# Substitutions in a nanobody against a histidine kinase

The surface covered by this nanobody was a helical face of a histidine kinase from Enteroscipio rubneri, where nonpolar side chains lay among acidic and basic ones. The sequence used may represent a single domain of the protein. Nothing was tested at the bench, so all structures and changes in binding described here are computed predictions.

Target sequence: MELYERLAIKFLDDRHVEALLRRIEAGDSEAAYREAHSLKGVAGNLSFSALYRQASALSDALCAGDLGSARALMPQLLRVYDDVVSMLEPCRQGERSSDALVRDAEQRAEDDRRHRLSSERIGA

Starting nanobody: DVQLQASGGGSVQAGGSLRLSCVASQNSSTFMLMGWYRQVPGSQRERVALISEDGGTYAGSVEGRFTISRDNAKNSIYLQMNNLKPEDSAVYYCRAKSRYIYWGQGTQVTVSS

This is the structural model for those sequences.
């Protein structure tokens, strides 16, 4: 459980989608295929089923050299990717907030409240 | 750290138009994905539009009426909102992803009947 959560949170640092965008923009279907295939593997290993399905469809189109179909599939891939990273980011931020709250509570030697805040953190 | 500043909200009658702007702080050209979200009180933020190098994608409720665009030289994205409806009233937030997800402060859009 904890190991899976740590591995899933590290997907926030994954760069396959960024590279895929660049390779499709460059018209390099072979390099784009390698990125889509790698993304498919990562999504499968992490059980991101919707992302896996989108990466698989992209991989198939790019394997056939069909950049037109790949470009048409990218909007849905990006929406699903955005859903995944949106789900994961609060988990990474919640872990950091919880650690900070524990240190503060230990410093004050009176620990009794924390518990309502961490999961709703909003950036800036 | 990255700061996002959203502006352009306001009050308009139904059928009207507004243009939102979001400016990222210096050295923010590495965002692979930026977008607009909106929130009404008591609800979760919902995705309105996303933009990447390959262009924009939209929520079904705004497709054909809203257009997202990006100007990397100005570190900015925009949301052109046409044919506004009262259900578009919300606080609009811009968002950017690089290694982290960054949110702007909201800008209020109010569409009256």
């Amino acid at each position: 459980m904890e190991l899976y959560e740590r591995l899933a949170i590290k997907f926030l640092d994954d760069r396959h989608v960024e590279a895929l965008l660049r390779r499709i923009e460059a018209g390099d279907s072979e390099a784009a295929y390698r990125e889509a295939h790698s993304l498919k593997g990562v999504a499968g290993n992490l059980s991101f089923s919707a992302l896996y399905r989108q990466a698989s469809a992209l991989s198939d189109a790019l394997c056939a050299g069909d950049l037109g179909s790949a470009r048409a599939l990218m909007p849905q891939l990006l929406r699903v990717y955005d859903d995944v990273v949106s789900m994961l980011e609060p988990c990474r931020q919640g872990e950091r907030s919880s650690d900070a709250l524990v240190r503060d509570a230990e410093q004050r030697a009176e620990d009794d409240r924390r518990h309502r805040l961490s999961s709703e953190r909003i950036g800036a | 750290d990255v700061q996002l500043q959203a502006s352009g909200g306001g009050s308009v009658q139904a059928g009207g138009s507004l243009r939102l702007s979001c400016v990222a702080s210096q050295n923010s050209s590495t965002f692979m994905l930026m977008g607009w979200y909106r929130q009404v009180p008591g609800s979760q933020r919902e995705r309105v539009a996303l933009i990447s190098e390959d262009g924009g994608t939209y929520a079904g409720s705004v497709e054909g009426r809203f257009t997202i665009s990006r100007d990397n030289a100005k570190n900015s994205i925009y949301l052109q909102m046409n044919n506004l409806k009262p259900e578009d009233s919300a606080v609009y937030y811009c968002r950017a992803k690089s290694r982290y997800i960054y949110w702007g402060q909201g800008t209020q859009v109010t569409v009256s009947s």

Residues are numbered sequentially along each chain, without an antibody numbering scheme. In the starting model, the binder's CDR1 rested on target V17, E18, Y81 and D82, its CDR2 on L21, R79 and D82, and its CDR3 on a stretch including L12, D13, V85 and R92. Binder framework residues Y37 and R47 also bonded to target D82. Each trial made one substitution in the current lead, the best design up to that point.

## Trial 1: S52G

S52G in CDR2 scored above the starting design and became the current lead. The serine had packed against target L21, whereas glycine only grazed L21 and L78. Binder L33 now reached target L78, and binder E53 settled against L21. Removing a hydroxyl from beside a nonpolar patch may have helped.

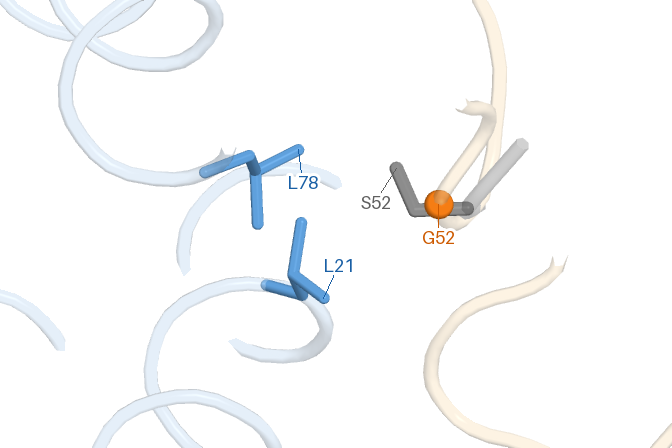
S52G near target L21 and L78, with the old side chain in gray, the new one in orange and target residues in blue, as in all close-ups. Throughout, dashed lines are the polar contacts of just the one model drawn; some don't hold up in repeat predictions, and the text doesn't count them.

## Trial 2: Y102L

With Y102L in CDR3, predicted affinity was lower. Neither side chain made lasting contact with the target, yet the binder shifted. Its R95 and W103 gained bonds to target E89, while its K97 lost hold of Y81. The tyrosine may have supported the loop from within the nanobody.

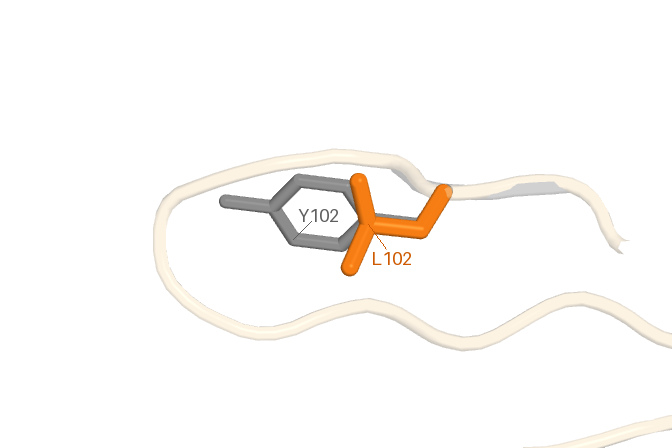
Y102L, with the old binder overlaid on the new pose and no target residue near enough to draw.

## Trial 3: K97R

K97R in CDR3 scored far below the current lead. The lysine had hydrogen-bonded to target Y81 and the L12 backbone while packing against Y81 and V85. Arginine kept those bonds but lost the packing on Y81 and brought its charge near target R92. Binder I101 also left V85. The bulkier charged group probably fitted poorly, even though the net charge was conserved.

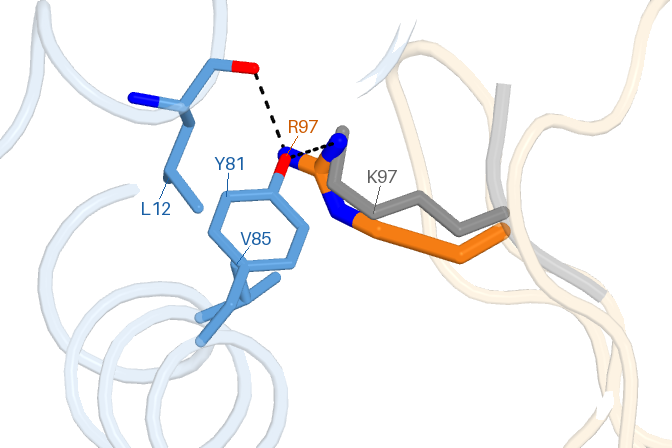
K97R with target L12, Y81 and V85.

## Trial 4: G52W

G52W left predicted binding essentially unchanged, and glycine stayed. Tryptophan covered target L21, P75 and L78, but binder E53 lost L21, L33 lost D82, and K97 lost its bond to the target L12 backbone. The added burial may have been offset by these losses.

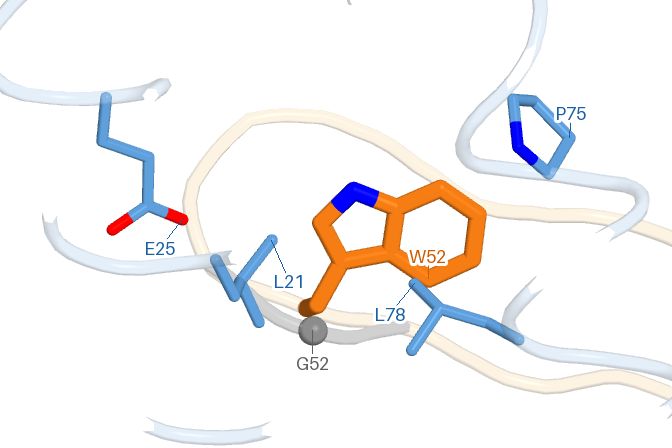
G52W with target L21, E25, P75 and L78.

## Trial 5: R99H

Predicted binding was reduced by R99H in CDR3. Arginine had formed a salt bridge with target D13, although it also lay near the like-charged R92. Histidine retained only the hydrogen bond from its backbone to R92, so the loss of contact with D13 was a plausible cause.

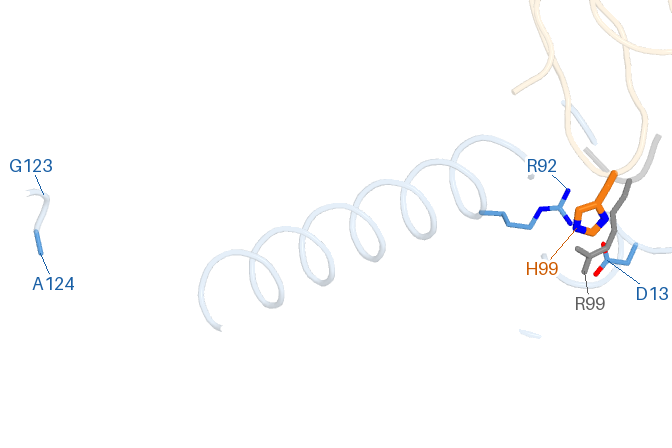
R99H with target D13 and R92.

## Trial 6: G52A

G52A scored about level with the current lead and was not adopted. The new methyl group packed on target L21, while binder E53 left L21 and approached the like-charged E25. Since glycine, alanine and tryptophan performed similarly, size seemed to matter little here. The earlier gain more likely came from removing serine.

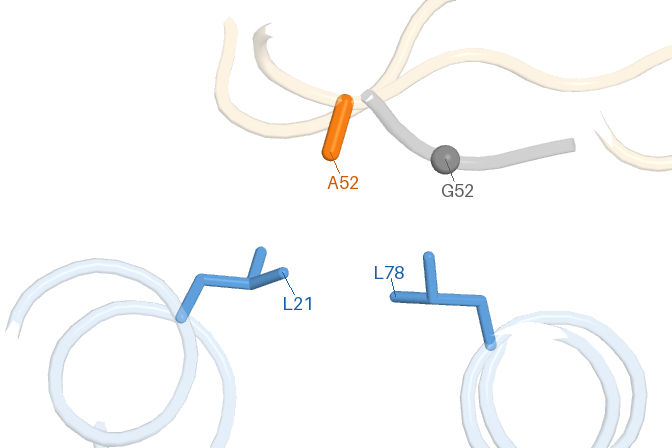
G52A with target L21 and L78.

## Trial 7: T57A

T57A in CDR2 gave a higher predicted affinity and was carried forward. Threonine had touched target P75 and hydrogen-bonded to R79, while alanine simply packed against both. Binder L50 gained contact with target L78, and binder E53 formed a salt bridge with R22. The smaller side chain may have let the loop settle in a way that outweighed the lost hydrogen bond.

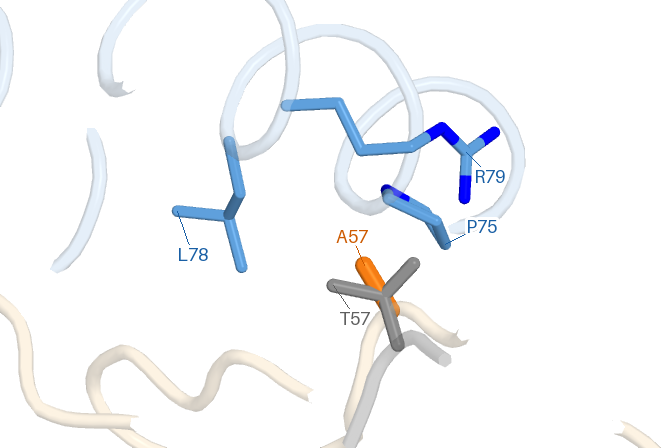
T57A with target P75, L78 and R79.

## Trial 8: K97I

For K97I, predicted affinity was much lower. Isoleucine still packed on target V85, but it could not replace the lysine's hydrogen bonds to L12 and Y81, and it no longer touched the Y81 ring. Binder L33 lost Y81 as well. The site appeared to need a long, slender chain with a polar tip.

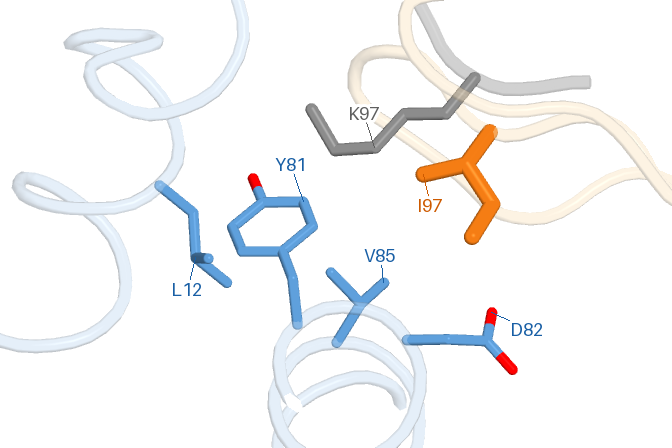
K97I with target L12, Y81, D82 and V85.

## Trial 9: L50V

L50V in CDR2 scored far below the current lead. Leucine had lain against target L78, R79 and D82. The valine variant could not be placed reliably on the target, so its contacts could not be interpreted. A shorter side chain, branched closer to the backbone, may have been unable to fill this central position.

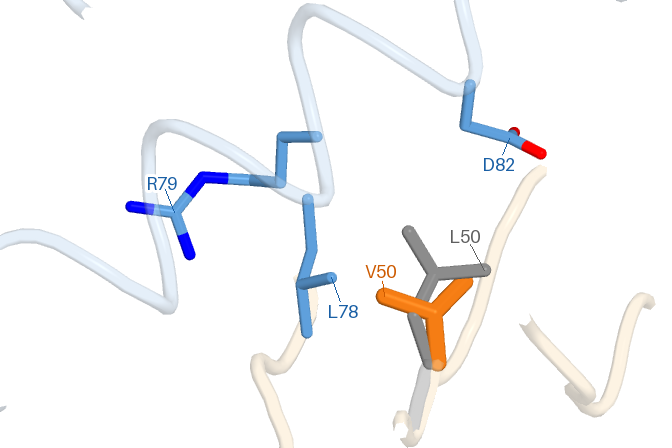
L50V overlaid on the earlier design's pose, with target L78, R79 and D82.

## Trial 10: Y100I

After Y100I in CDR3, predicted binding was reduced. The tyrosine had packed against target R92 and R96, whereas isoleucine only brushed E89 and R92. Binder K97 also lost its hydrogen bond to target Y81. A flat aromatic ring is a good partner for arginine side chains, which probably explained the preference.

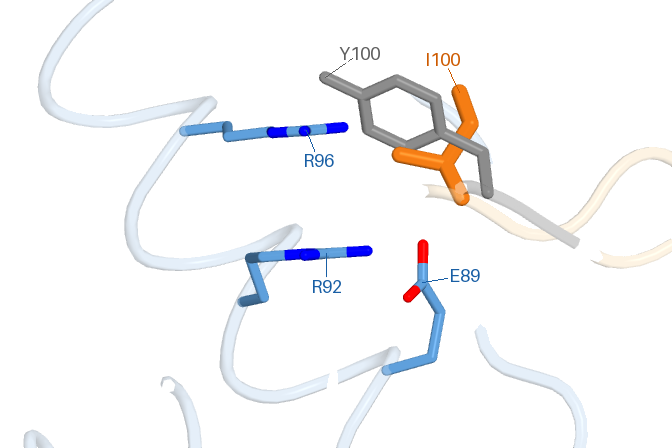
Y100I with target E89, R92 and R96.

## Trial 11: R99G

R99G led to much lower predicted affinity. As with histidine, the backbone bond to target R92 survived and the salt bridge to D13 disappeared. The contacts did not explain why the penalty was larger, although glycine may also have made the loop more flexible.

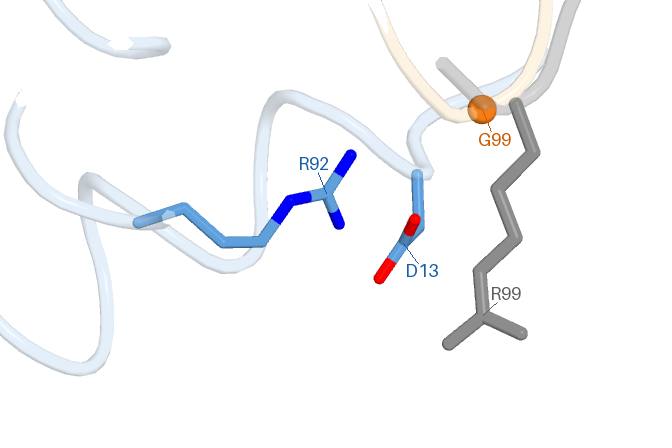
R99G with target D13 and R92.

## Trial 12: G55I

G55I in CDR2 improved predicted binding, and the variant became the current lead. Glycine had made no persistent contact, but isoleucine packed against target L21, M74, P75 and L78. Binder L33 also regained target L78, though it lost D82. The likely benefit was the burial of a hydrophobic patch by a side chain of matching character.

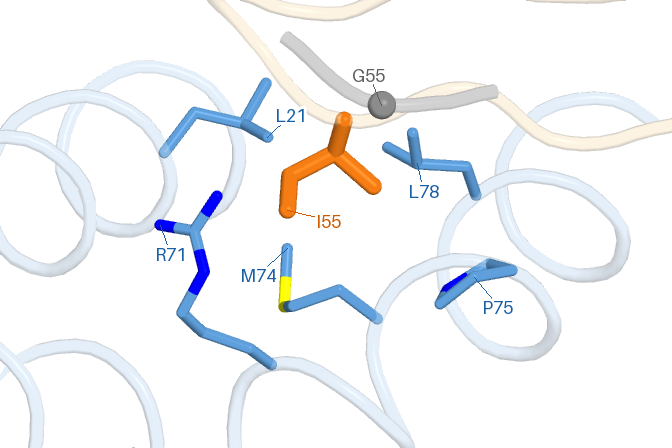
G55I with target L21, R71, M74, P75 and L78.

## Trial 13: L50F

L50F scored below the current lead. Phenylalanine kept the leucine's contacts with target L78 and R79 but lost D82. Binder E53 stopped packing on target L21 and R22, and the backbone of CDR2 bonded to E25 instead. The larger ring seemed to displace the loop.

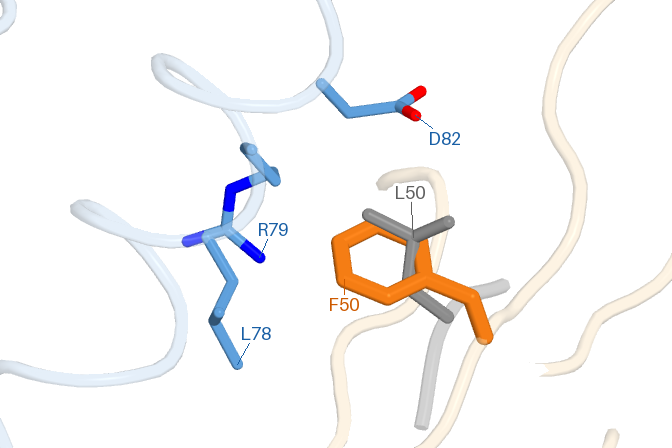
L50F with target L78, R79 and D82.

## Trial 14: L50H

With L50H, predicted binding was greatly reduced. Histidine touched target L78 and D82 but not R79. CDR2 again bonded to target E25, and binder I55 lost L78. Together with valine and phenylalanine, this polar ring suggested that the position depended on both the shape and the hydrophobicity of leucine.

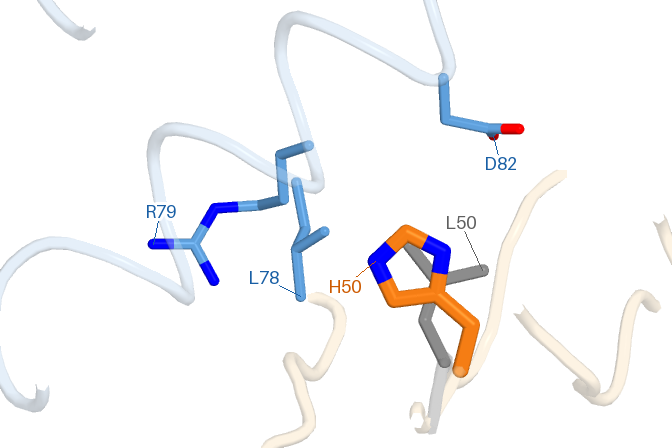
L50H with target L78, R79 and D82, the old binder overlaid on the new pose.

## Trial 15: K97I

K97I, now made in the design carrying I55, again gave a lower predicted affinity, though by a smaller margin. The hydrogen bonds to target L12 and Y81 vanished, and isoleucine made only glancing contact with D82 and V85. Binder L33 once more lost Y81. The preference for lysine thus held in both backgrounds.

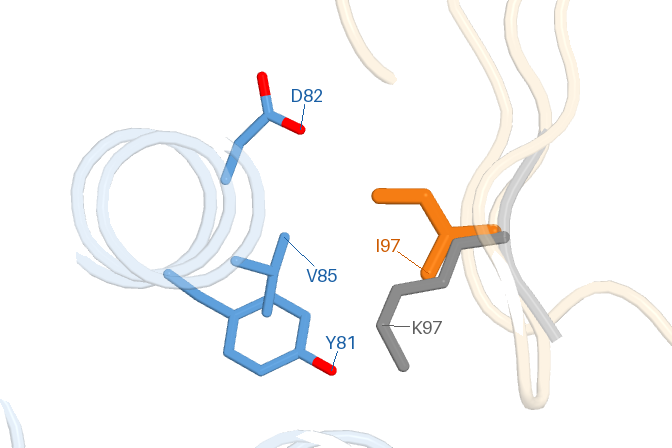
K97I with target Y81, D82 and V85, the old binder overlaid on the new pose.

## Trial 16: I101L

Predicted binding was about the same with I101L in CDR3, and isoleucine was retained. Both isomers packed against target V85 and E89, and no other contact changed. This site seemed indifferent to where the side chain branched.

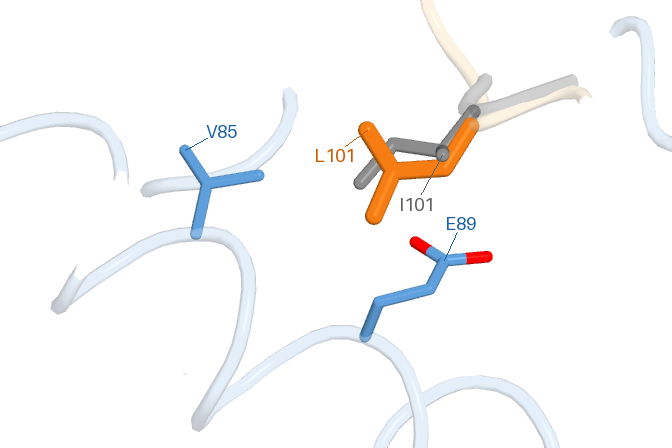
I101L with target V85 and E89.

## Trial 17: D54W

D54W in CDR2 scored below the current lead. Aspartate had formed a salt bridge with target R71, despite lying near the acidic E25. Tryptophan packed on target L21, I24, E25 and R71 and hydrogen-bonded to the L21 backbone, but binder I55 lost L21 and L78. The ring probably competed with its neighbor for the same patch while also giving up the salt bridge.

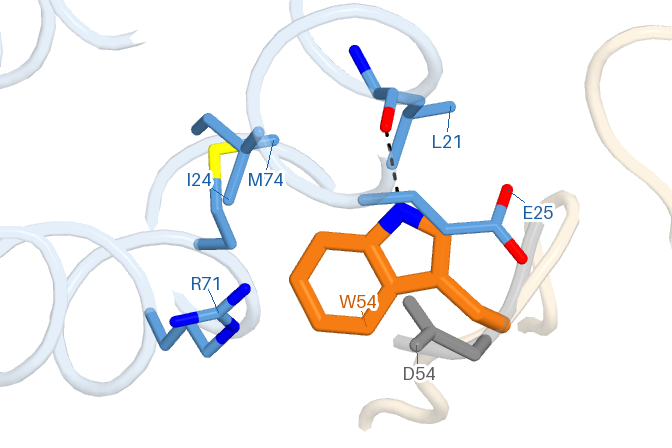
D54W with target L21, I24, E25, R71 and M74.

## Trial 18: R99L

R99L left predicted affinity roughly unchanged, so arginine remained. Leucine packed against target D13 in place of the salt bridge and kept the backbone bond to R92, with no positive charge beside that arginine. Charge pairing was therefore apparently dispensable. Arginine and leucine both reached D13, whereas histidine and glycine did not.

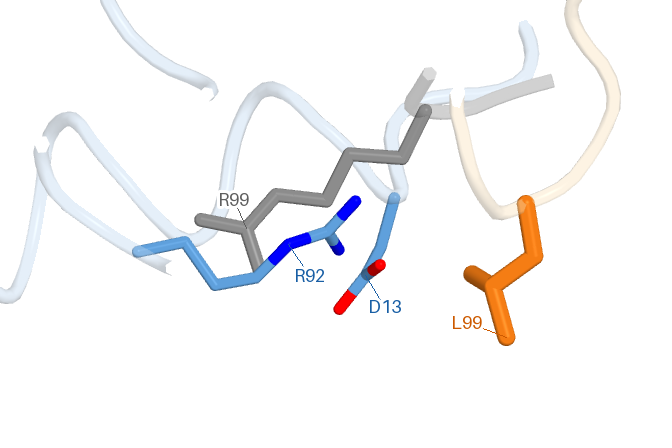
R99L with target D13 and R92.

## Trial 19: L33G

L33G in CDR1 sharply reduced predicted binding. Leucine had packed against target L78 and Y81, and glycine held neither. Binder I55 also lost target L21 and L78, and binder Y58 lost its backbone bond to R79. Removing the side chain probably left a gap in the hydrophobic center that unsettled the neighboring loop.

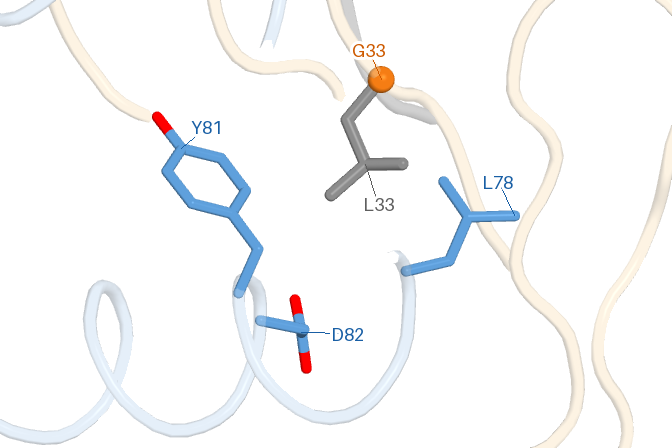
L33G with target L78, Y81 and D82.

## The final design

The best design was that of trial 12, carrying S52G/G55I/T57A, all in CDR2. It scored far above the starting nanobody, and its interface was modelled with confidence.

Final nanobody: DVQLQASGGGSVQAGGSLRLSCVASQNSSTFMLMGWYRQVPGSQRERVALIGEDIGAYAGSVEGRFTISRDNAKNSIYLQMNNLKPEDSAVYYCRAKSRYIYWGQGTQVTVSS

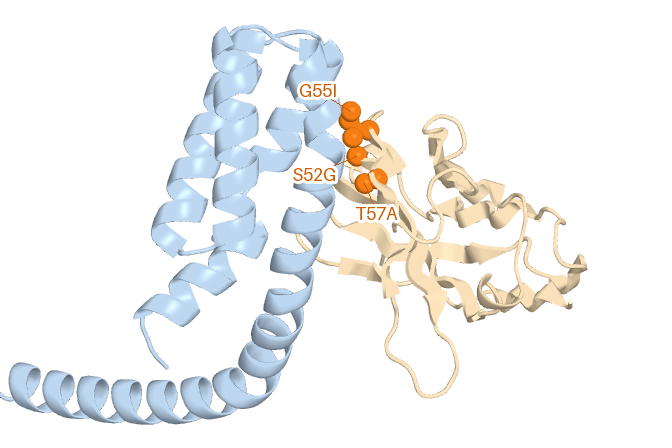
The final complex, with the target in pale blue, the binder in pale orange and side chains that differ from the start as orange spheres.

## What this target wants from a binder

The predictions favored nonpolar cover for target L21, M74, P75, L78 and Y81, supplied by leucines at binder positions 33 and 50 and isoleucine at 55. Nearby, alanine was preferred to threonine at binder position 57, and glycine to serine at 52, where added bulk brought no benefit. Aspartate at 54, paired with target R71, was preferred to tryptophan.

In the binder's CDR3, the models favored lysine at 97 to reach target L12 and Y81, arginine or leucine at 99 to touch D13, and tyrosine at 100 against R92 and R96. Either isoleucine or leucine served at 101, and tyrosine was preferred to leucine at 102 despite making no steady contact. Binder Y37, R47 and R95 bonded to target D82 in the final model, but their importance was not tested.

The changes to avoid, on these predictions, were removing the side chain at binder position 33 or 99, reshaping L50 or K97 even conservatively, and adding bulk that displaced a well-placed neighbor.